# Fitting a nanobody to ribosome-binding factor A

The target was ribosome-binding factor A, a bacterial protein that helps the small ribosomal subunit mature. The starting binder was a 114-residue nanobody, which could not be placed on the target with any confidence.

Target sequence: MPSPIRLTRINDRFQQELSMMFARSEVRDPRVAGVTVTEVSVDREFSYAEIYVSAVEGITRSDEILKGLESATPFIRKYLSDRIELRSFPRLRFHWDVTPEKADRIEQIIAAIHADDKKKK

Starting nanobody: QVQLVESGGGLVQAEGSLRLSCLVSGDVPDNAILGWYRQAPGKQREFVARINSGGTARYADSVRGRFTISKDNSKKTLYLQMGSLQPEDTAVYYCRLRSGDDYWGQGTQVTVSS

Predicted structure:
């Protein structure tokens, strides 16, 4: 059974690799454009990784993004398993994250987008 | 099935302290993210603190330095130690468990008098 310190390192490594993967647009499904990883929590048995995400557009894109992530799960799991060595690699579960600290950031980004939308049409 | 029961709320004077507990019953996955949220009358429910499977804690800016989240896996209990309480901390405090599914407790009232 991994220690809490090892779980912290694994959670951090998942978040780092996922953030890099999305920043480099390695997942080509347009439904996941702009997704941000906000939290990762892997269980001690490495059965599941709970991955929380958000986006600048907020909750209005949540269904689209989650469907894109679910469709891309085999690719994402392969991508992570090639970069993170574990005895057994967890199944991935994606969740929308609306925590206040990220909600504040999302509202700021949404306000900038609404200013741009006025210019687009 | 998972159930969450908060306790430890009450009336306290400003600058006082309280410790909230959340007893988690049922099959609790160890990848669960446990947290505290609060809702003042007429306001939206807001994040207070959360803790992940590795024990990493995160806090809202408004409570950082005053509140401490912790958990005891053997007792299946989540804690929120609240110090330097102000009237603005008055709210119903909710325990939340996220593990694929999303569970909420029924809440415990914290009232901070000036």
């Amino acid at each position: 059974m991994p220690s809490p310190i090892r779980l912290t390192r694994i959670n951090d490594r998942f978040q780092q690799e996922l953030s890099m993967m999305f920043a480099r647009s390695e997942v080509r499904d347009p439904r996941v454009a702009g997704v941000t990883v906000t939290e990762v929590s892997v269980d001690r048995e490495f059965s599941y990784a709970e991955i929380y995400v958000s986006a600048v557009e907020g909750i209005t894109r949540s269904d689209e993004i989650l469907k894109g992530l679910e469709s891309a799960t085999p690719f994402i799991r392969k991508y992570l398993s090639d970069r993170i060595e574990l005895r057994s690699f967890p199944r991935l579960r994606f969740h929308w994250d609306v925590t206040p600290e990220k909600a504040d950031r999302i509202e700021q980004i949404i306000a900038a987008i609404h200013a741009d939308d006025k210019k687009k049409k | 099935q998972v159930q969450l029961v908060e306790s430890g709320g009450g009336l306290v004077q400003a600058e006082g302290s309280l410790r909230l507990s959340c007893l988690v019953s049922g099959d609790v996955p160890d990848n669960a993210i446990l947290g505290w949220y609060r809702q003042a009358p007429g306001k939206q429910r807001e994040f207070v603190a959360r803790i992940n499977s590795g024990g990493t804690a995160r806090y809202a800016d408004s409570v950082r330095g005053r509140f401490t989240i912790s958990k005891d896996n053997s007792k299946k209990t989540l804690y929120l130690q609240m110090g330097s309480l102000q009237p603005e901390d008055t709210a119903v405090y909710y325990c939340r468990l996220r593990s694929g599914d999303d569970y909420w407790g029924q809440g415990t009232q914290v009232t901070v008098s000036s």

All structures and effects on binding here are predictions, presumably sensible ones, and none was measured. Each mutant was built from and compared with the parent sequence, meaning the best design up to that point. Residues are numbered sequentially along each chain, without an antibody numbering scheme, and substitutions are always in the nanobody.

## 1. Asp30 to Ala

Changing Asp30 to Ala in CDR1, the first binding loop, was predicted to diminish binding. The substitution removed a negative charge, but neither version had a reliable pose, so no contact explained the loss.

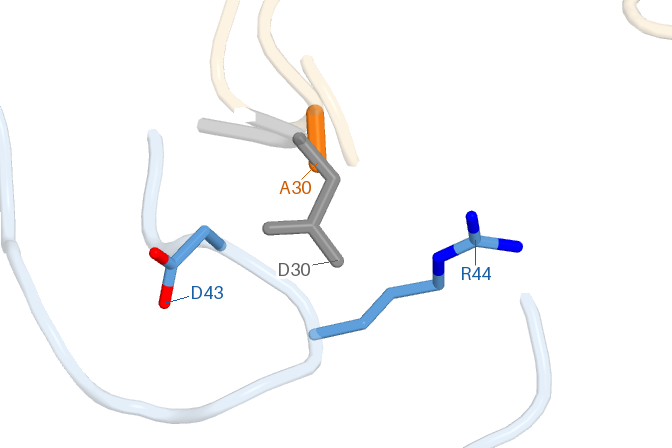
Asp30 to Ala near target Asp43 and Arg44, with the old side chain in gray, the new one in orange and target residues in blue. Throughout, dashed lines are the polar contacts of just the one model drawn; some don't hold up in repeat predictions, and the text doesn't count them.

## 2. Arg50 to Leu, Asn52 to Trp

With Arg50 to Leu and Asn52 to Trp in CDR2, the modelled interface deteriorated. Hydrophobic side chains replaced polar ones and the placement stayed uncertain, leaving the cause open.

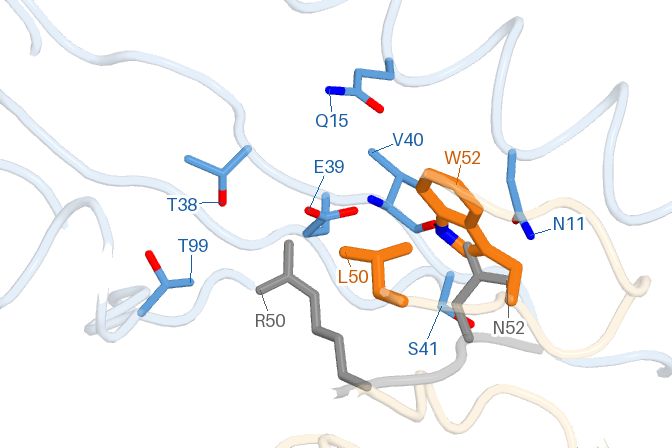
Arg50 to Leu and Asn52 to Trp, with target residues including Glu39, Val40 and Ser41.

## 3. Asn31 to Ser, Ser53 to Tyr, Arg98 to Leu

This mutant combined Asn31 to Ser, Ser53 to Tyr and Arg98 to Leu, one substitution per CDR, and predicted binding diminished. Without a trustworthy pose, there were no contacts to suggest which mattered.

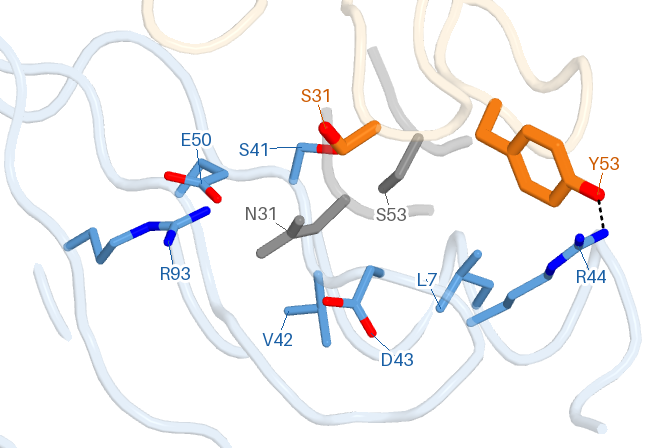
Asn31 to Ser and Ser53 to Tyr, with target residues including Ser41, Val42 and Glu50.

## 4. Arg98 to Asp

Arg98 to Asp left predicted binding about the same. Reversing this CDR3 charge did not settle the nanobody onto the target.

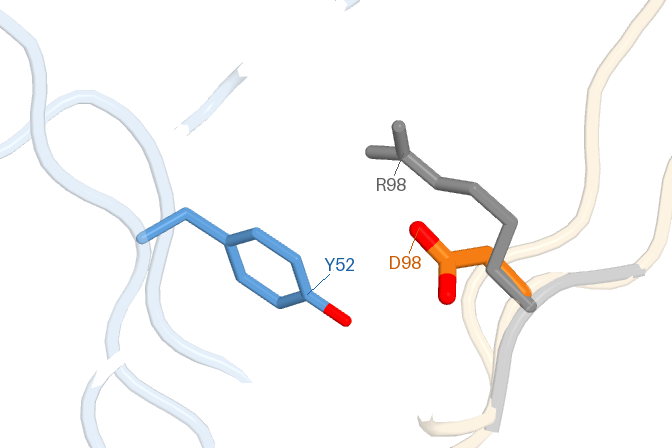
Arg98 to Asp beside target Tyr52, with the old binder laid onto the new pose.

## 5. Gly100 to Ser

Gly100 to Ser, also in CDR3, made little difference to the modelled interface. The pose remained unresolved, and the starting design stayed the parent sequence.

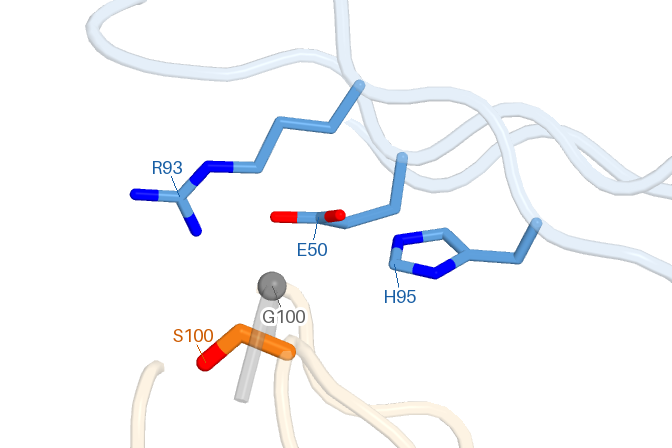
Gly100 to Ser near target Glu50, Arg93 and His95.

## 6. Pro29 to Arg, Ser99 to Trp

Pro29 to Arg in CDR1, together with Ser99 to Trp in CDR3, was predicted to boost binding. A credible pose now emerged along the target's strands and neighboring loops. Arg29 formed a salt bridge with target Asp43 and rested against target Tyr48, while Trp99 only grazed target Glu50, Tyr52 and Arg93.

Arginine suits such a spot, offering a positive tip to the acid and a long, partly flat side chain to the ring. It looked like the firmer anchor, but neither substitution was tested alone. Both were carried forward.

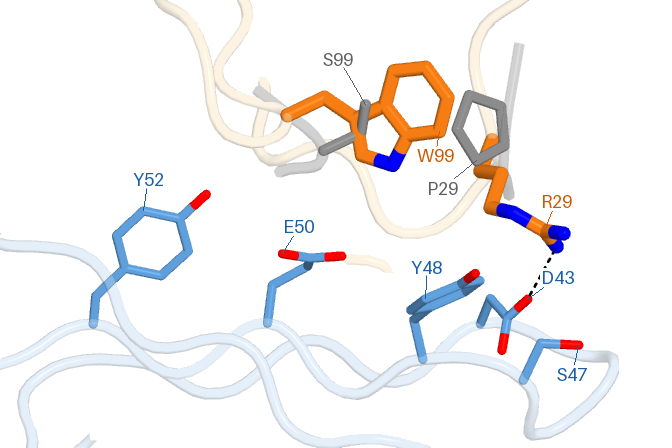
Pro29 to Arg and Ser99 to Trp, with target Asp43, Tyr48, Glu50 and Tyr52.

## 7. Asp30 to Trp

The modelled interface deteriorated when Asp30 was changed to Trp. In the parent sequence, Asp30 made a salt bridge to target Arg44 and a hydrogen bond to its backbone, despite lying close to the like charge of target Asp43. Tryptophan cannot supply that charge pairing, which may be why the pose became unreliable.

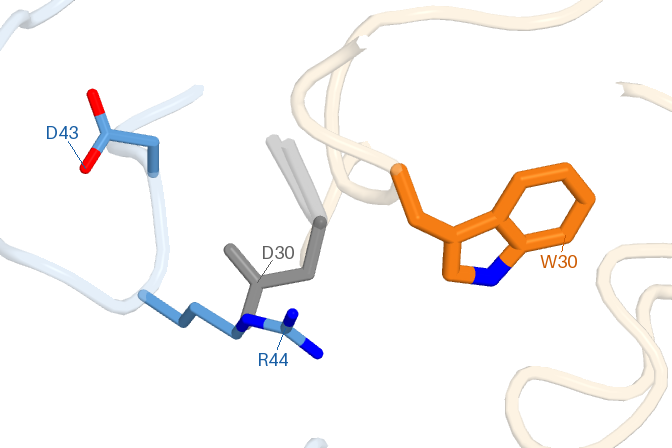
Asp30 to Trp beside target Asp43 and Arg44.

## 8. Arg29 to Gln, Ser53 to Asp

Pairing Arg29 to Gln with Ser53 to Asp sharply diminished predicted binding. No dependable pose survived. Glutamine lacked the charge for the bridge to target Asp43. Ser53, in CDR2, had hydrogen-bonded to target Asn11, Ser41 and the Val42 backbone, and aspartate cannot donate a hydrogen bond as a hydroxyl does. Either loss could have been responsible.

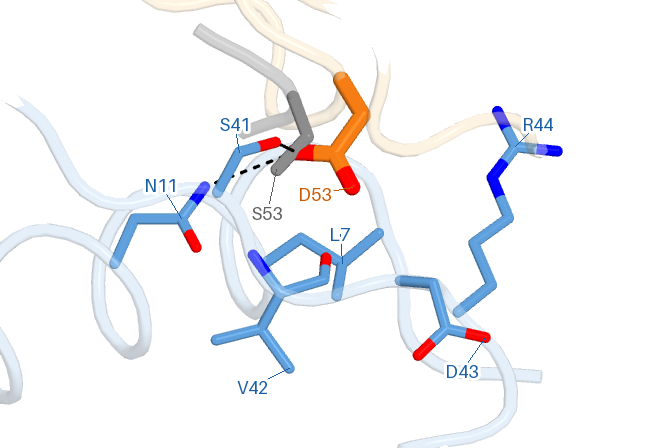
Ser53 to Asp among target Asn11, Ser41 and Val42.

## 9. Ser53 to Glu, Gly100 to Ala

Under Ser53 to Glu and Gly100 to Ala, the modelled interface deteriorated badly. The nanobody again lost its defined position. Gly100 had merely brushed target Tyr52 and His95, so disruption of the Ser53 hydrogen bonds was the more obvious suspect, though the glycine's flexibility might also have mattered.

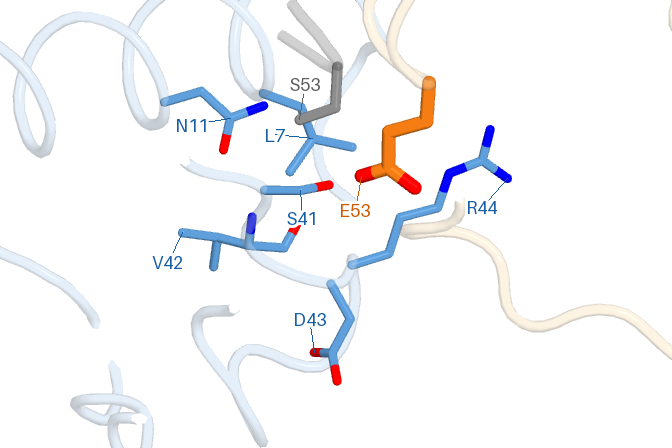
Ser53 to Glu near target Asn11, Ser41 and Val42.

## 10. Arg50 to Glu, Gly54 to Glu, Gly100 to Arg

A large drop in predicted binding followed Arg50 to Glu, Gly54 to Glu and Gly100 to Arg. Arg50 had formed salt bridges with target Glu39 and Asp97, which a glutamate would be expected to repel. Gly54 had made a backbone hydrogen bond to target Thr8, and both glycines gained long side chains. The pose became uncertain, and the three effects could not be separated.

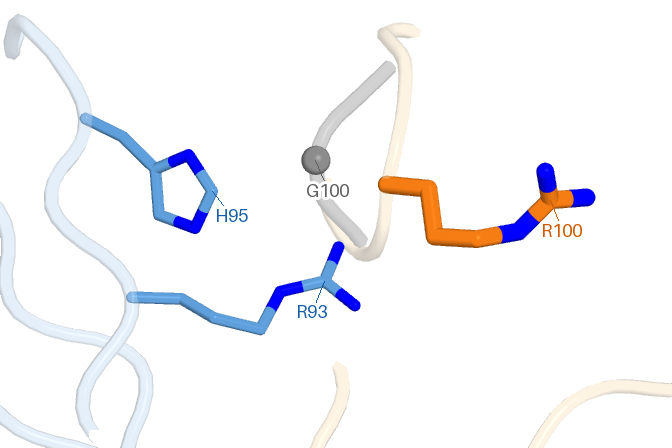
Gly100 to Arg near target Arg93 and His95, with the mutant laid onto the earlier design's pose.

## 11. Arg98 to Glu

Arg98 to Glu improved the modelled interface. Like the arginine, Glu98 lay against target Tyr52, and it added a backbone hydrogen bond to that residue. Elsewhere, framework residues Tyr37 and Phe47 reached target Thr99, and nanobody Arg50 bonded to the backbone of target Thr38, while nanobody Asn31 lost its bond to the backbone of target Tyr48.

These scattered changes suggested a shift in seating more than a need for negative charge. The mutant became the parent sequence.

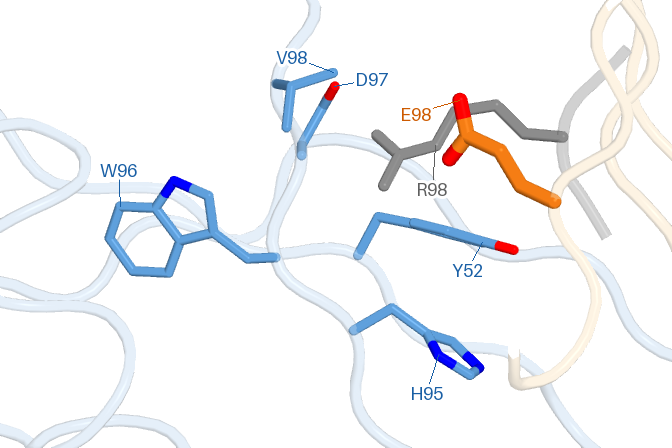
Arg98 to Glu, with target Tyr52, His95 and Asp97.

## 12. Gly54 to Thr

On its own, Gly54 to Thr was predicted to diminish binding greatly. Glycine had brought the CDR2 backbone close enough to hydrogen-bond with Thr8 on a target helix, whereas threonine gave no convincing pose. The loop probably needed glycine's small size or its unusual range of backbone angles.

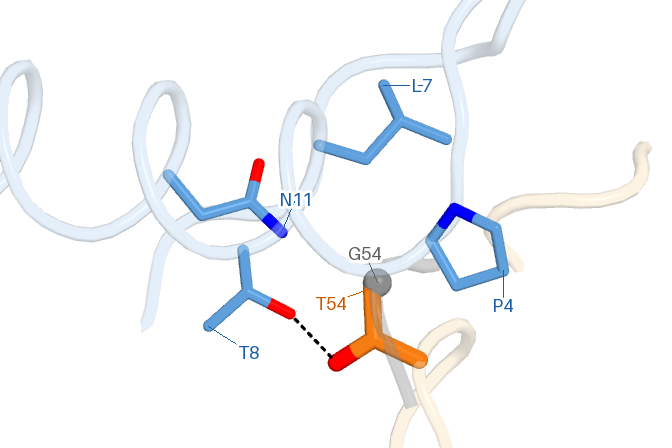
Gly54 to Thr beside target Pro4, Leu7, Thr8 and Asn11.

## 13. Asn52 to Lys, Glu98 to Arg, Asp102 to Ser

Asn52 to Lys, Glu98 to Arg and Asp102 to Ser together gave a large boost in predicted binding. In CDR2, Lys52 replaced asparagine's hydrogen bond to target Glu39 with a salt bridge and kept the bond to the backbone of target Val40. The restored Arg98 retained the contacts with target Tyr52 and now bridged to target Asp97. Asp102, in CDR3, had only skimmed target Ile113, and Ser102 found no lasting partner.

Nanobody Asn31, Ser53 and Thr56 gained contacts with target Ser41, Asn11 and Thr8 respectively, while the recent links to target Thr99 and Thr38 disappeared. All three substitutions made the nanobody more positive, which plausibly suited this acidic surface, but none could be credited individually. They were all carried forward.

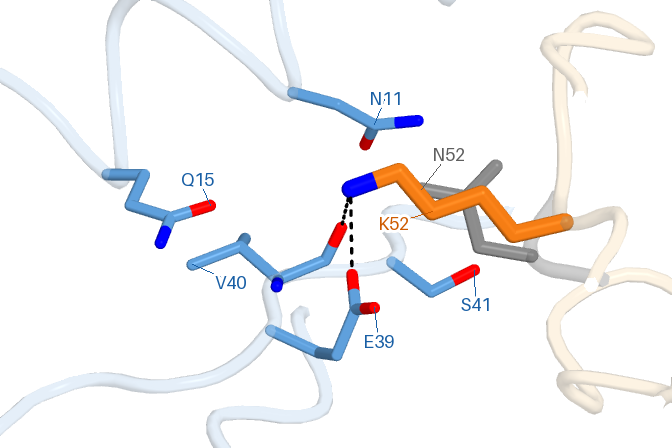
Asn52 to Lys, with target Glu39, Val40 and Ser41.

## 14. Gly54 to Asp, Gly100 to Pro

The modelled interface deteriorated steeply with Gly54 to Asp and Gly100 to Pro. Both glycines had made backbone hydrogen bonds, to target Thr8 and Tyr52 respectively, and the mutant could not be placed reliably. Proline stiffens a loop and lacks a backbone NH, though the substitution at position 54 might have been enough by itself.

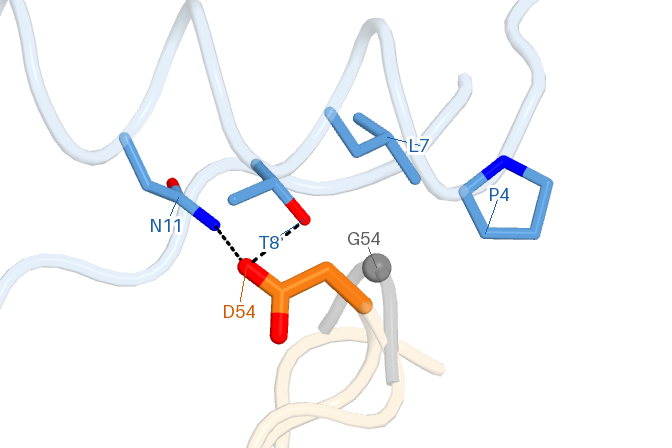
Gly54 to Asp near target Pro4, Leu7, Thr8 and Asn11.

## 15. Asp30 to His, Ser53 to Leu, Gly54 to Phe

Asp30 to His, Ser53 to Leu and Gly54 to Phe diminished predicted binding by a wide margin. His30 still touched target Asp43 and Arg44 but lost the salt bridge and hydrogen bond. Leu53 had no stable contact, and Phe54 leaned on target Arg44 instead of bonding to Thr8. Nanobody Thr56 also lost its bond to target Thr8. New packing, including framework Tyr37 against target Thr99, apparently could not replace the polar network.

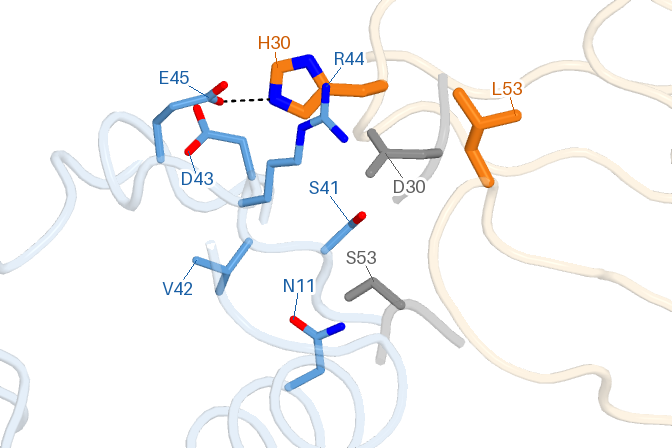
Asp30 to His and Ser53 to Leu, with target Asn11, Ser41, Asp43 and Arg44.

## 16. Gly54 to Ser

Gly54 to Ser caused a marked deterioration of the modelled interface. Serine packed against target Leu7 and Thr8 and hydrogen-bonded to Thr8 in place of glycine's backbone bond. However, neighboring Ser53 lost its bonds to target Asn11, and Arg50 stopped packing against target Glu39. Even a small side chain seemed to dislodge CDR2, at a cost greater than its own contacts repaid.

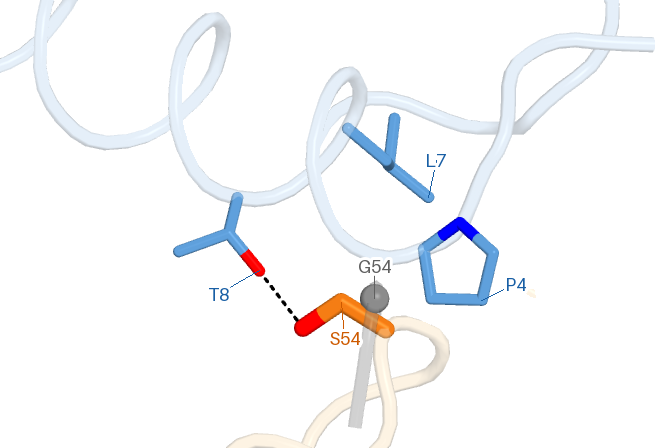
Gly54 to Ser beside target Pro4, Leu7 and Thr8.

## What this target wants

The best design was mutant 13, which differed from the start by Pro29 to Arg, Asn52 to Lys, Ser99 to Trp and Asp102 to Ser. Its predicted binding was far better than the start's, although its interface was modelled with only moderate confidence.

Final nanobody: QVQLVESGGGLVQAEGSLRLSCLVSGDVRDNAILGWYRQAPGKQREFVARIKSGGTARYADSVRGRFTISKDNSKKTLYLQMGSLQPEDTAVYYCRLRWGDSYWGQGTQVTVSS

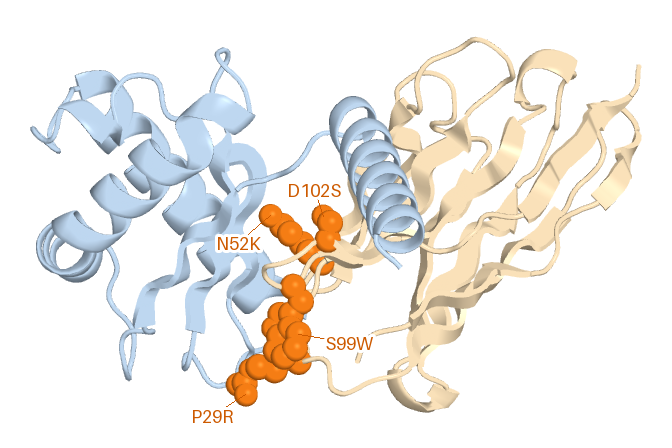
The whole final complex, with the target in pale blue, the nanobody in pale orange and side chains that differ from the start as orange spheres.

The predictions favored long, positive side chains facing the target's acids: nanobody Arg29 at Asp43, Arg50 and Lys52 at Glu39, and Arg96 and Arg98 at Asp97. Position 98 was less strict, since glutamate also served there. Nanobody position 30 preferred its aspartate, which paired with target Arg44.

Close polar contacts carried much of the rest. Nanobody Ser53 offered a small hydroxyl to target Asn11, Ser41 and Val42, while Gly54 and Thr56 held target Thr8. The CDR3 backbone from 98 to 100 bonded to target Tyr52. Nanobody Asn31 and Ile33 lay on the target's strands, and framework Arg45 bridged to target Asp104, though these roles were not tested individually.

Above all, the predictions argued against replacing nanobody Gly54, where even serine was costly. They also discouraged removing the acid at position 30 and, on evidence from combined substitutions only, putting acidic or bulky residues at 53, removing the positive charge at 29 or 50, or placing proline at 100.